User: The target is an acyl carrier protein from Paenibacillus.

Target sequence: MSEQLKSQLHTLVGEIIEVDDFASDAHLSEELSIDSMMLIEIVARIEQRYQVKVAEELLPQMTSVDAIYSVVSGLLSGESEAAAGASE

Starting nanobody, with both chains numbered sequentially: EVQLAESGGGLVEPGGSLRLSCAASGRDFVIIGMGWGRQAPGKQRELVATITSGGTIDYVDSVKGRFTISRDNAKNTVYLQMNSLKPEDTAVYYCNAKIVSDGLDPVDSWGQGTQVTVSS

Folding the sequences together gives this model.
């Protein structure tokens, strides 16, 4: 599951920024020159595809595919039963 | 690509309880949600309970307060605890998984179903 998610996110990001080959740890704004509008587009596509809500407070953390994977993996975490029951 | 195995159905008296289980297996997909639907004789299948991977739970009104959906992350398994069962709950219950394959929008996948019968 985790390898598939990271692969899917790498593909999704690459399609939006129109770069075929880049490292998953490459800094999107500093190394790949993306702007805030492209980041917003990436987030919107992620929210649509994975049906999650990415809070604005998380955007500064989403600086590479690796970082995006960490954020999205957390949103999709399988801790929903524990969270629903424990965090009341 | 995804395989869903339901269990736990059966015959129960009104007011009784059953616990359904569904295990997901396979590769090359991401699961973003799981749930349960049911199809009564002569009716269309309807979703009755869903739980997203992020933890959002939703029920149809007719089962609220009686059914509880949960997940076991270690086993990639979803459960439906059904209490206070009524004859109207009689149906085939189907496991549902919402999955994402690379480059594609999410789609629903469905299991083979398990019969639940509530005798009046």
């Amino acid at each position: 599951m985790s390898e598939q998610l990271k692969s899917q996110l790498h593909t999704l990001v690459g399609e939006i920024i129109e770069v075929d080959d880049f490292a998953s740890d490459a800094h999107l704004s500093e190394e790949l020159s993306i702007d805030s509008m492209m980041l917003i587009e990436i987030v919107a596509r992620i929210e649509q595809r994975y049906q999650v809500k990415v809070a604005e407070e998380l955007l500064p953390q989403m600086t590479s595919v690796d970082a995006i994977y960490s954020v999205v993996s957390g949103l999709l975490s399988g801790e929903s039963e524990a969270a629903a029951g424990a965090s009341e | 690509e995804v395989q869903l195995a339901e269990s736990g159905g059966g015959l129960v008296e009104p007011g009784g309880s059953l616990r359904l289980s569904c295990a997901a297996s396979g590769r090359d997909f991401v699961i973003i949600g799981m749930g349960w639907g049911r199809q009564a004789p002569g009716k269309q299948r309807e979703l009755v309970a869903t739980i997203t991977s992020g933890g959002t739970i939703d029920y149809v009104d007719s089962v609220k307060g009686r059914f509880t959906i949960s997940r076991d992350n270690a086993k990639n398994t979803v459960y439906l605890q059904m209490n206070s069962l009524k004859p109207e709950d009689t149906a085939v219950y189907y496991c549902n998984a919402k999955i994402v394959s690379d480059g594609l929008d999410p789609v629903d996948s469905w299991g083979q179903g398990t019969q639940v019968t509530v005798s009046s």

Reply: All structures and effects described here are computed predictions of the binding interface, not measurements.

User: What do I32F and T52D do to the nanobody?

Reply: Predicted affinity falls sharply. In the starting design, Ile32 in CDR1 lies against the target's Tyr50, Gln51 and Leu76, while Thr52 in CDR2 has no steady partner. The variant has no reliable binding position. Phenylalanine may be too bulky for that patch, but the added charge could also be responsible.

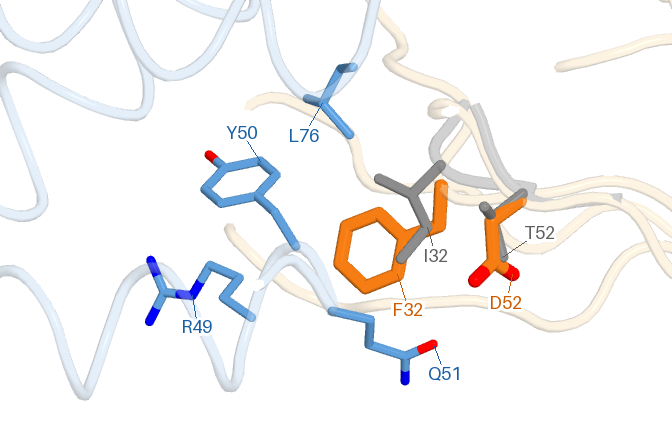
I32F and T52D overlaid on the parent's pose near target Tyr50, Gln51 and Leu76, with old side chains gray, new ones orange and target residues blue. Each close-up shows one of several predicted models, with close polar atoms joined by dashes; the description keeps to bonds found in a majority of the models.

User: How about I32Y, D102W, D105Y and P106E?

Reply: They are predicted to diminish binding greatly, leaving no dependable pose. Besides putting a ring at position 32, they alter CDR3, where Asp102 meets the target's Gln8, Pro106 rests on its Arg49 and Asp105 grazes that arginine. The new aromatic side chains may be hard to accommodate together.

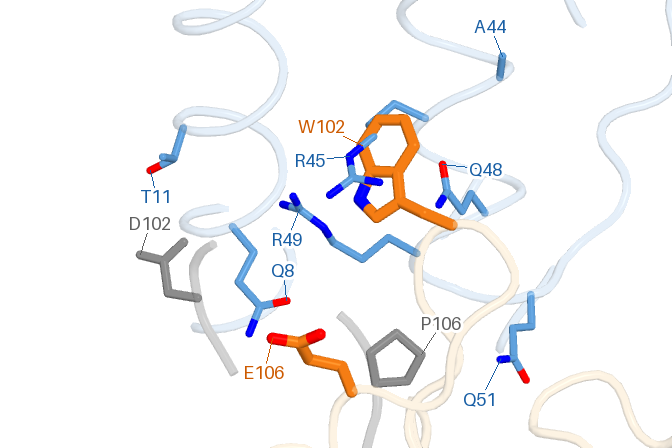
D102W and P106E overlaid on the parent's pose near target Gln8, Gln48 and Arg49.

User: And T52S, S53T and K98N?

Reply: Predicted affinity drops steeply, and the complex becomes uncertain. The nanobody's Ser53 touches target Leu76, and its Lys98 lies against target Gln51. The serine and threonine swaps are chemically mild, whereas asparagine may lack lysine's reach, though no single change is isolated.

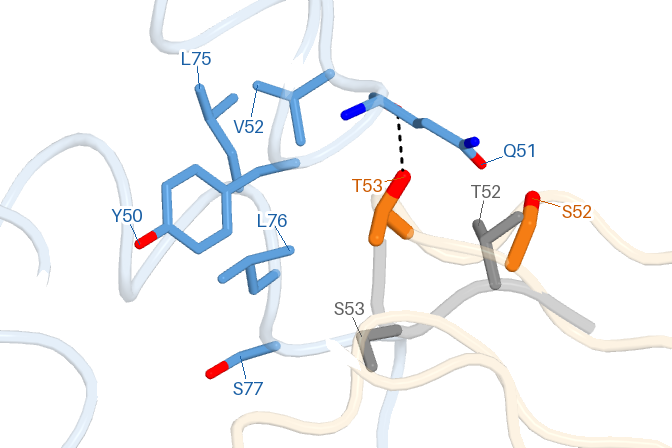
S53T and T52S near target Gln51, Leu75 and Leu76.

User: What happens with V100A and L104P?

Reply: Predicted affinity falls. In CDR3, Val100 touches the target's Arg49 and Tyr50 and hydrogen-bonds through its backbone to Gln8. Alanine keeps that bond and the tyrosine contact but no longer reaches Arg49, which Pro104, like the leucine before it, only brushes.

The nanobody shifts. Its Asp28 gains a hydrogen bond to the target's Gln4 backbone, and the backbone at 102 and 103 bonds to Arg49. However, Ile32 and Lys98 leave target Gln51, and Asp102 leaves Gln8. The lost packing seems to outweigh the new bonds, and the starting design remains the parent sequence.

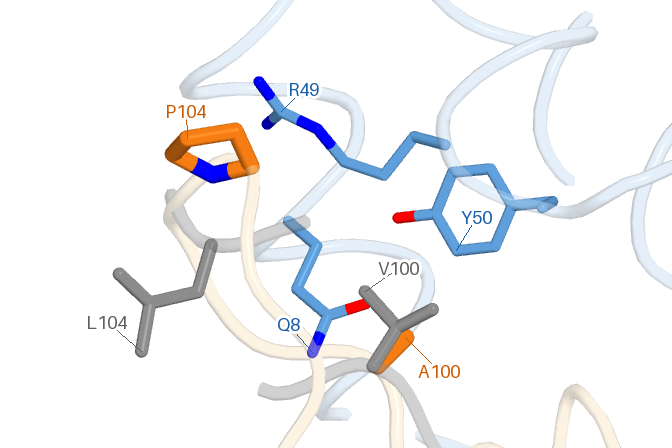
V100A and L104P near target Gln8, Arg49 and Tyr50.

User: What about G55N, D102E and L104S?

Reply: This variant is predicted to boost binding, and it becomes the parent sequence. Glu102 keeps aspartate's contact with target Gln8 and, being one carbon longer, can also touch and hydrogen-bond to Thr11. Asn55 skims the target's Ser77 and Gly78 where glycine skimmed Ser80, and Ser104 still just grazes Arg49.

As the pose shifts, the nanobody's Ser53 bonds to the target's Gln51 backbone, and Gly54 makes a backbone-to-backbone bond with Leu75. Pro106 takes up contact with Gln51 as Lys98 loses it. The gain may come from either loop.

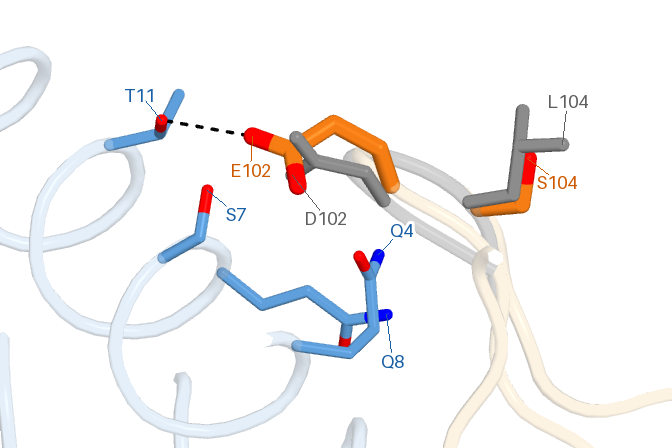
D102E and L104S with target Gln4, Gln8 and Thr11.

User: How do F29P, S53F, T56I and P106Q fare?

Reply: Predicted affinity rises, so these changes join the parent sequence. Phe53 gives up serine's bond to target Gln51 but offers Leu76 a broad hydrophobic ring. Gln106 trades proline's packing against Arg49 and Gln51 for hydrogen bonds to the target's backbone at Gln48 and Arg49. These sit near a helix end, where free carbonyls often welcome an amide's hydrogens.

Pro29 only brushes target Gln4, and position 56 still has no steady partner. The pose moves again, letting the nanobody's Asp28 touch and hydrogen-bond to Ser2 and bond to the Glu3 backbone. Gly54 loses its bond to Leu75, while Glu102 loses its Gln8 contact and Thr11 bond. No single change can take the credit.

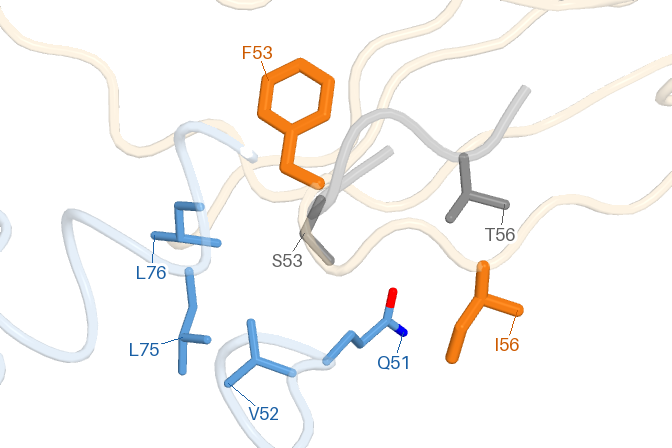
S53F and T56I near target Gln51, Leu75 and Leu76.

User: What comes of D28E, P29S, F53Y and V100I?

Reply: Modest as they look, they are predicted to diminish binding severely, and no trustworthy pose emerges. The parent's Asp28 bonds to the target's Ser2, Glu3 and Gln4, and its Val100 nestles among Gln8, Arg49 and Tyr50. An extra carbon could upset either fit. Ser29 also loosens CDR1, and Tyr53 brings a hydroxyl toward the hydrophobic Leu76.

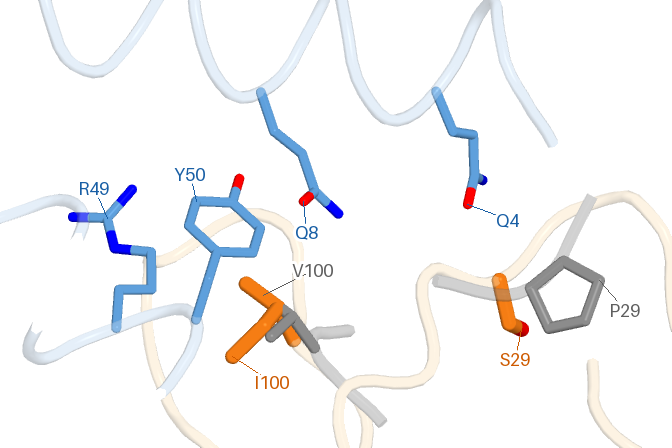
V100I and P29S near target Gln4, Gln8, Arg49 and Tyr50.

User: And I32L with S101A?

Reply: There is a large fall in predicted affinity, with no credible docking. The nanobody's Ser101 bonds to target Gln8 through its backbone, which alanine could in principle do too. Leucine matches isoleucine's size but branches differently, so shape may matter against Tyr50, Gln51 and Leu76. The serine side chain might instead be supporting CDR3.

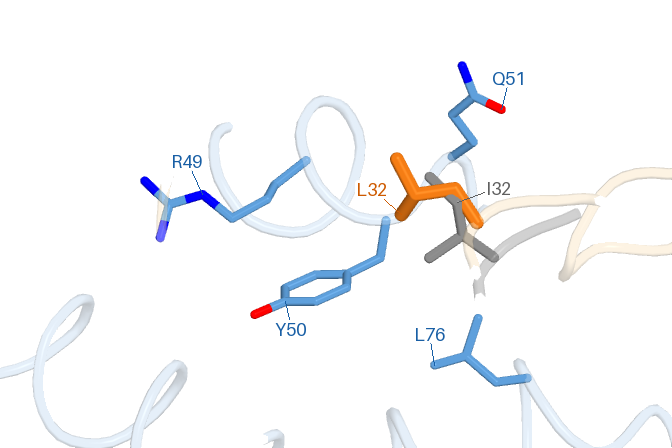
I32L overlaid on the parent's pose beside target Tyr50, Gln51 and Leu76.

User: What about T52D, S101G and E102P?

Reply: Predicted affinity falls a long way, and the pose is unresolved. In this parent, Thr52 touches target Gln51, while the backbones of Ser101 and Glu102 bond to Gln8 and Gln4 respectively. Glycine adds flexibility and proline removes a backbone NH, which could reshape CDR3. Aspartate also puts a charge beside Gln51.

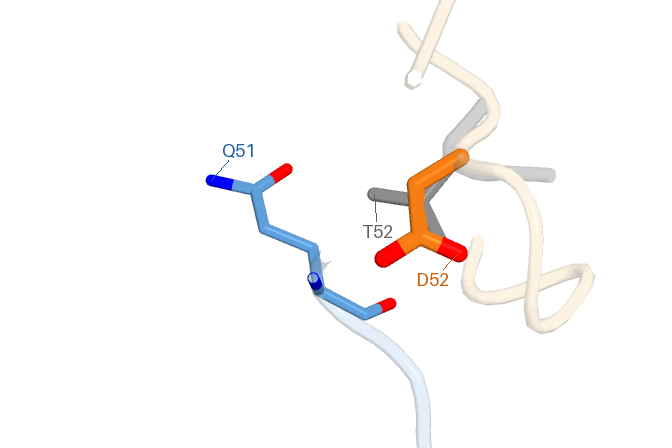
T52D overlaid on the parent's pose next to target Gln51.

User: How does I31Y with G54Q do?

Reply: The pair is predicted to diminish binding substantially. Tyr31 grazes target Leu76, just as isoleucine does. Where Gly54 skims the target's Gln51, Val52 and Leu75, glutamine presses against its Val52 and Lys53 and bonds to the Lys53 backbone. Meanwhile the nanobody's Glu102 loses its bond to Gln4. These contacts do not explain so large a drop, though the CDR2 turn may need glycine's backbone freedom.

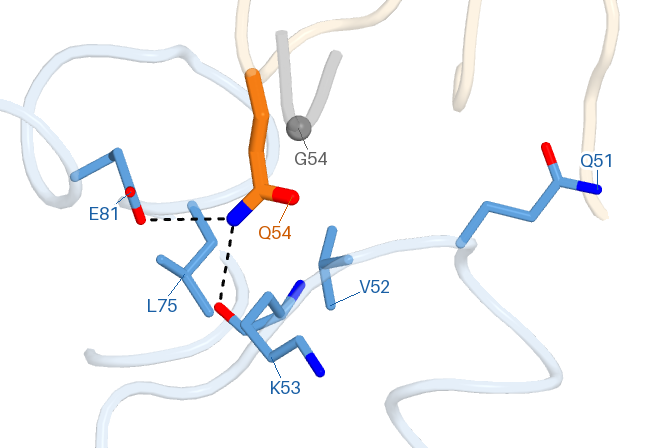
G54Q beside target Gln51, Val52, Lys53 and Leu75.

User: What do I32V, F53W, V100L and S104K do?

Reply: Predicted affinity plunges, without a settled pose. Valine shrinks the side chain facing target Tyr50 and Leu76, tryptophan enlarges the ring on Leu76, and leucine needs more room beside Gln8. The parent's Ser104 now rests against target Arg49, so lysine would bring like charges together. Any of these could contribute.

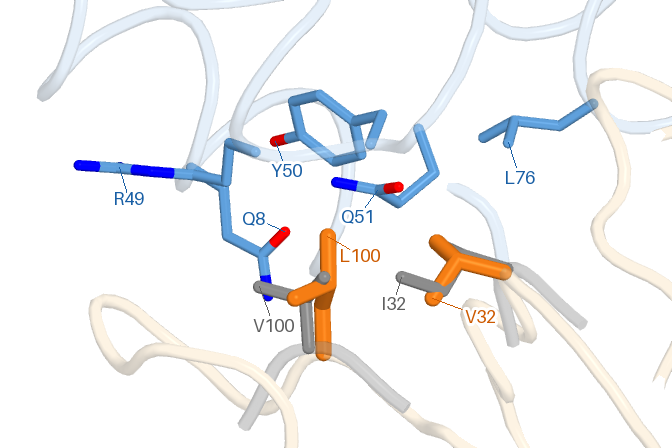
V100L and I32V near target Gln8, Arg49, Tyr50 and Leu76.

User: And D28S, P29N, T52L and V100S?

Reply: They are predicted to diminish binding heavily, and the nanobody's placement is uncertain. Ser28 lacks the carboxylate that suits the backbone NH groups at the start of the target's first helix. Ser100 offers little hydrophobic surface to target Tyr50. Asn29 also removes proline's rigidity, and Leu52 adds bulk by target Gln51.

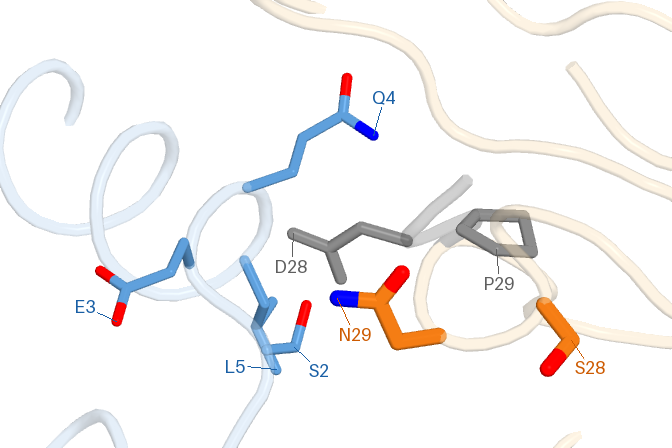
D28S and P29N overlaid on the parent's pose near target Ser2, Glu3 and Gln4.

User: What happens with D28E, T52V, G54A and S104K?

Reply: Predicted affinity falls sharply, with no reliable complex. Glu28 keeps the charge but may overshoot the bonding geometry at target Ser2 through Gln4. Val52 removes a hydroxyl beside target Gln51, Ala54 restricts the CDR2 turn, and Lys104 again risks repelling Arg49.

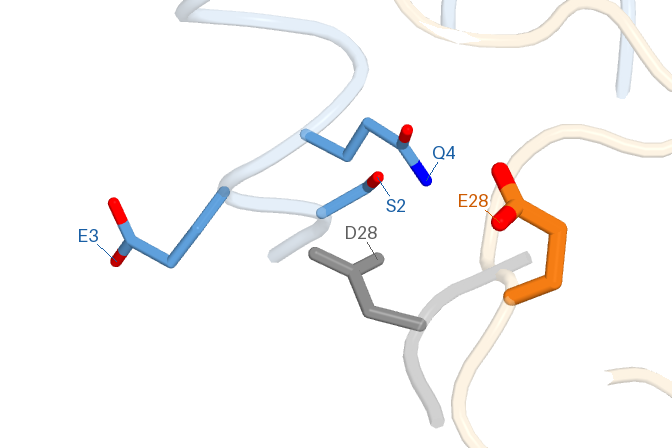
D28E overlaid on the parent's pose beside target Ser2, Glu3 and Gln4.

User: How about V30Q, I31Y and G54P?

Reply: This set is predicted to diminish binding greatly and yields no convincing pose. Val30 in CDR1 tucks against the target's Gln4, Leu5 and Tyr50, a largely hydrophobic spot that a longer, polar glutamine may fit poorly. The nanobody's Ile31 and Gly54 make only glancing contacts, but replacing them could distort their loops.

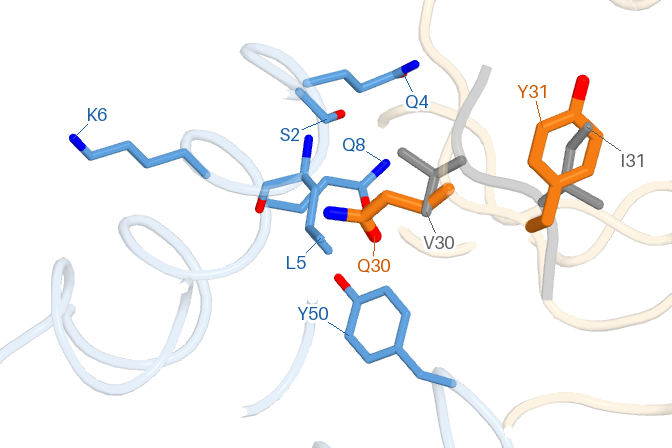
V30Q and I31Y overlaid on the parent's pose near target Gln4, Leu5 and Tyr50.

User: What about I31W with I32F?

Reply: The fall in predicted affinity is steep, and the binding position is unclear. Both isoleucines give way to large rings, one at the edge of target Leu76 and the other against Tyr50, Gln51 and Leu76. Crowding is plausible, although smaller or equal-sized replacements at 32 also accompany large losses.

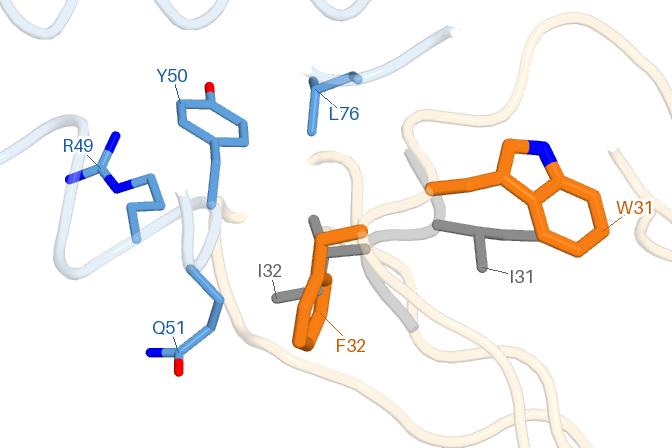
I32F and I31W near target Tyr50, Gln51 and Leu76.

User: And V30D, F53M, N55H and S104T?

Reply: Predicted affinity drops far below the parent's, with no dependable pose. Asp30 would put a charge against target Leu5 and Tyr50, where shedding water is probably costly. Met53 removes the ring from Leu76, His55 alters a faint contact with Gly78, and Thr104 adds a methyl beside Arg49.

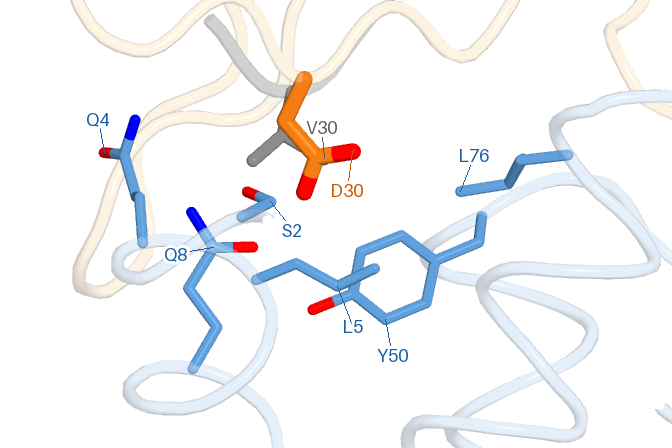
V30D overlaid on the parent's pose near target Gln4, Leu5 and Tyr50.

User: What do F53L, D58N, S104L and Q106S do?

Reply: They are predicted to diminish binding markedly, leaving the docking in doubt. Ser106 is probably too short for glutamine's bonds to the target's Gln48 and Arg49 backbone, and Leu53 offers Leu76 less surface. Leu104 restores the starting residue beside Arg49, while the nanobody's Asp58 has no steady contact to lose.

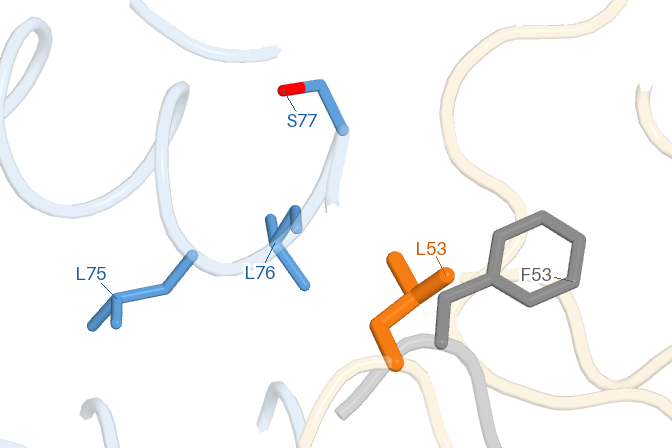
F53L beside target Leu75, Leu76 and Ser77.

User: How do N55G and G103S fare?

Reply: Predicted affinity rises, and both changes are kept. Returning position 55 to glycine removes a faint contact with target Gly78, and position 103 has no steady partner before or after. The nanobody's Glu102 also loses its backbone bond to target Gln4. The contacts do not explain the gain, which might reflect loop conformation.

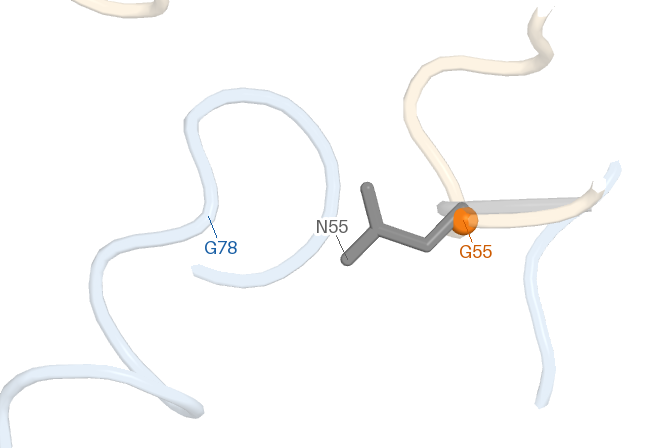
N55G near target Gly78.

User: Which design is best overall, and what does this target want?

Reply: This last variant is best, with a confidently modelled interface and predicted affinity far above the start. It carries F29P, S53F, T56I, D102E, G103S, L104S and P106Q.

Final nanobody: EVQLAESGGGLVEPGGSLRLSCAASGRDPVIIGMGWGRQAPGKQRELVATITFGGIIDYVDSVKGRFTISRDNAKNTVYLQMNSLKPEDTAVYYCNAKIVSESSDQVDSWGQGTQVTVSS

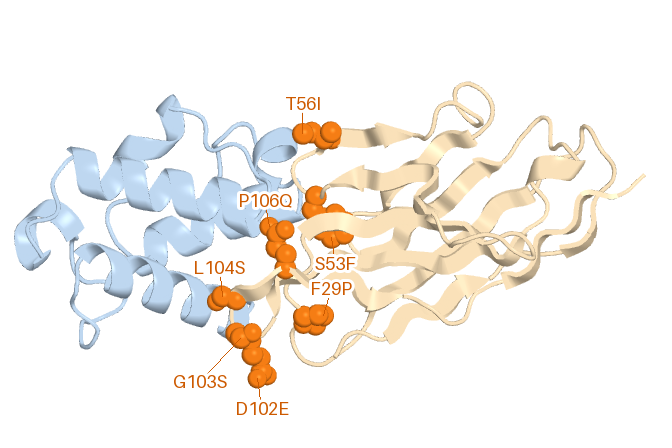
The final complex, with the target pale blue, the nanobody pale orange and side chains that differ from the start as orange spheres.

The predictions favor a compact hydrophobic center. The nanobody's Val30, Ile32 and Val100 all meet target Tyr50, with Val30 also reaching Leu5, and Ile32 joining Phe53 on Leu76.

Around that center, they favor hydrogen bonds that involve backbone. A short acidic side chain, Asp28, engages target Ser2 through Gln4, and a long amide, Gln106, reaches the Gln48 and Arg49 backbone. Framework Arg71 bonds to the Leu76 backbone, and the main chain of Val100 and Ser101 bonds to Gln8. A small, neutral Ser104 sits against target Arg49.

Every variant here combines changes, so the cautions are inferences. The predictions favor keeping Asp28, Thr52 and Gly54, avoiding polar side chains at 30, and keeping lysine at 104 away from Arg49. They also favor preserving the exact shapes of Ile32 and Val100, where even close chemical relatives appear only in variants with lower predicted affinity.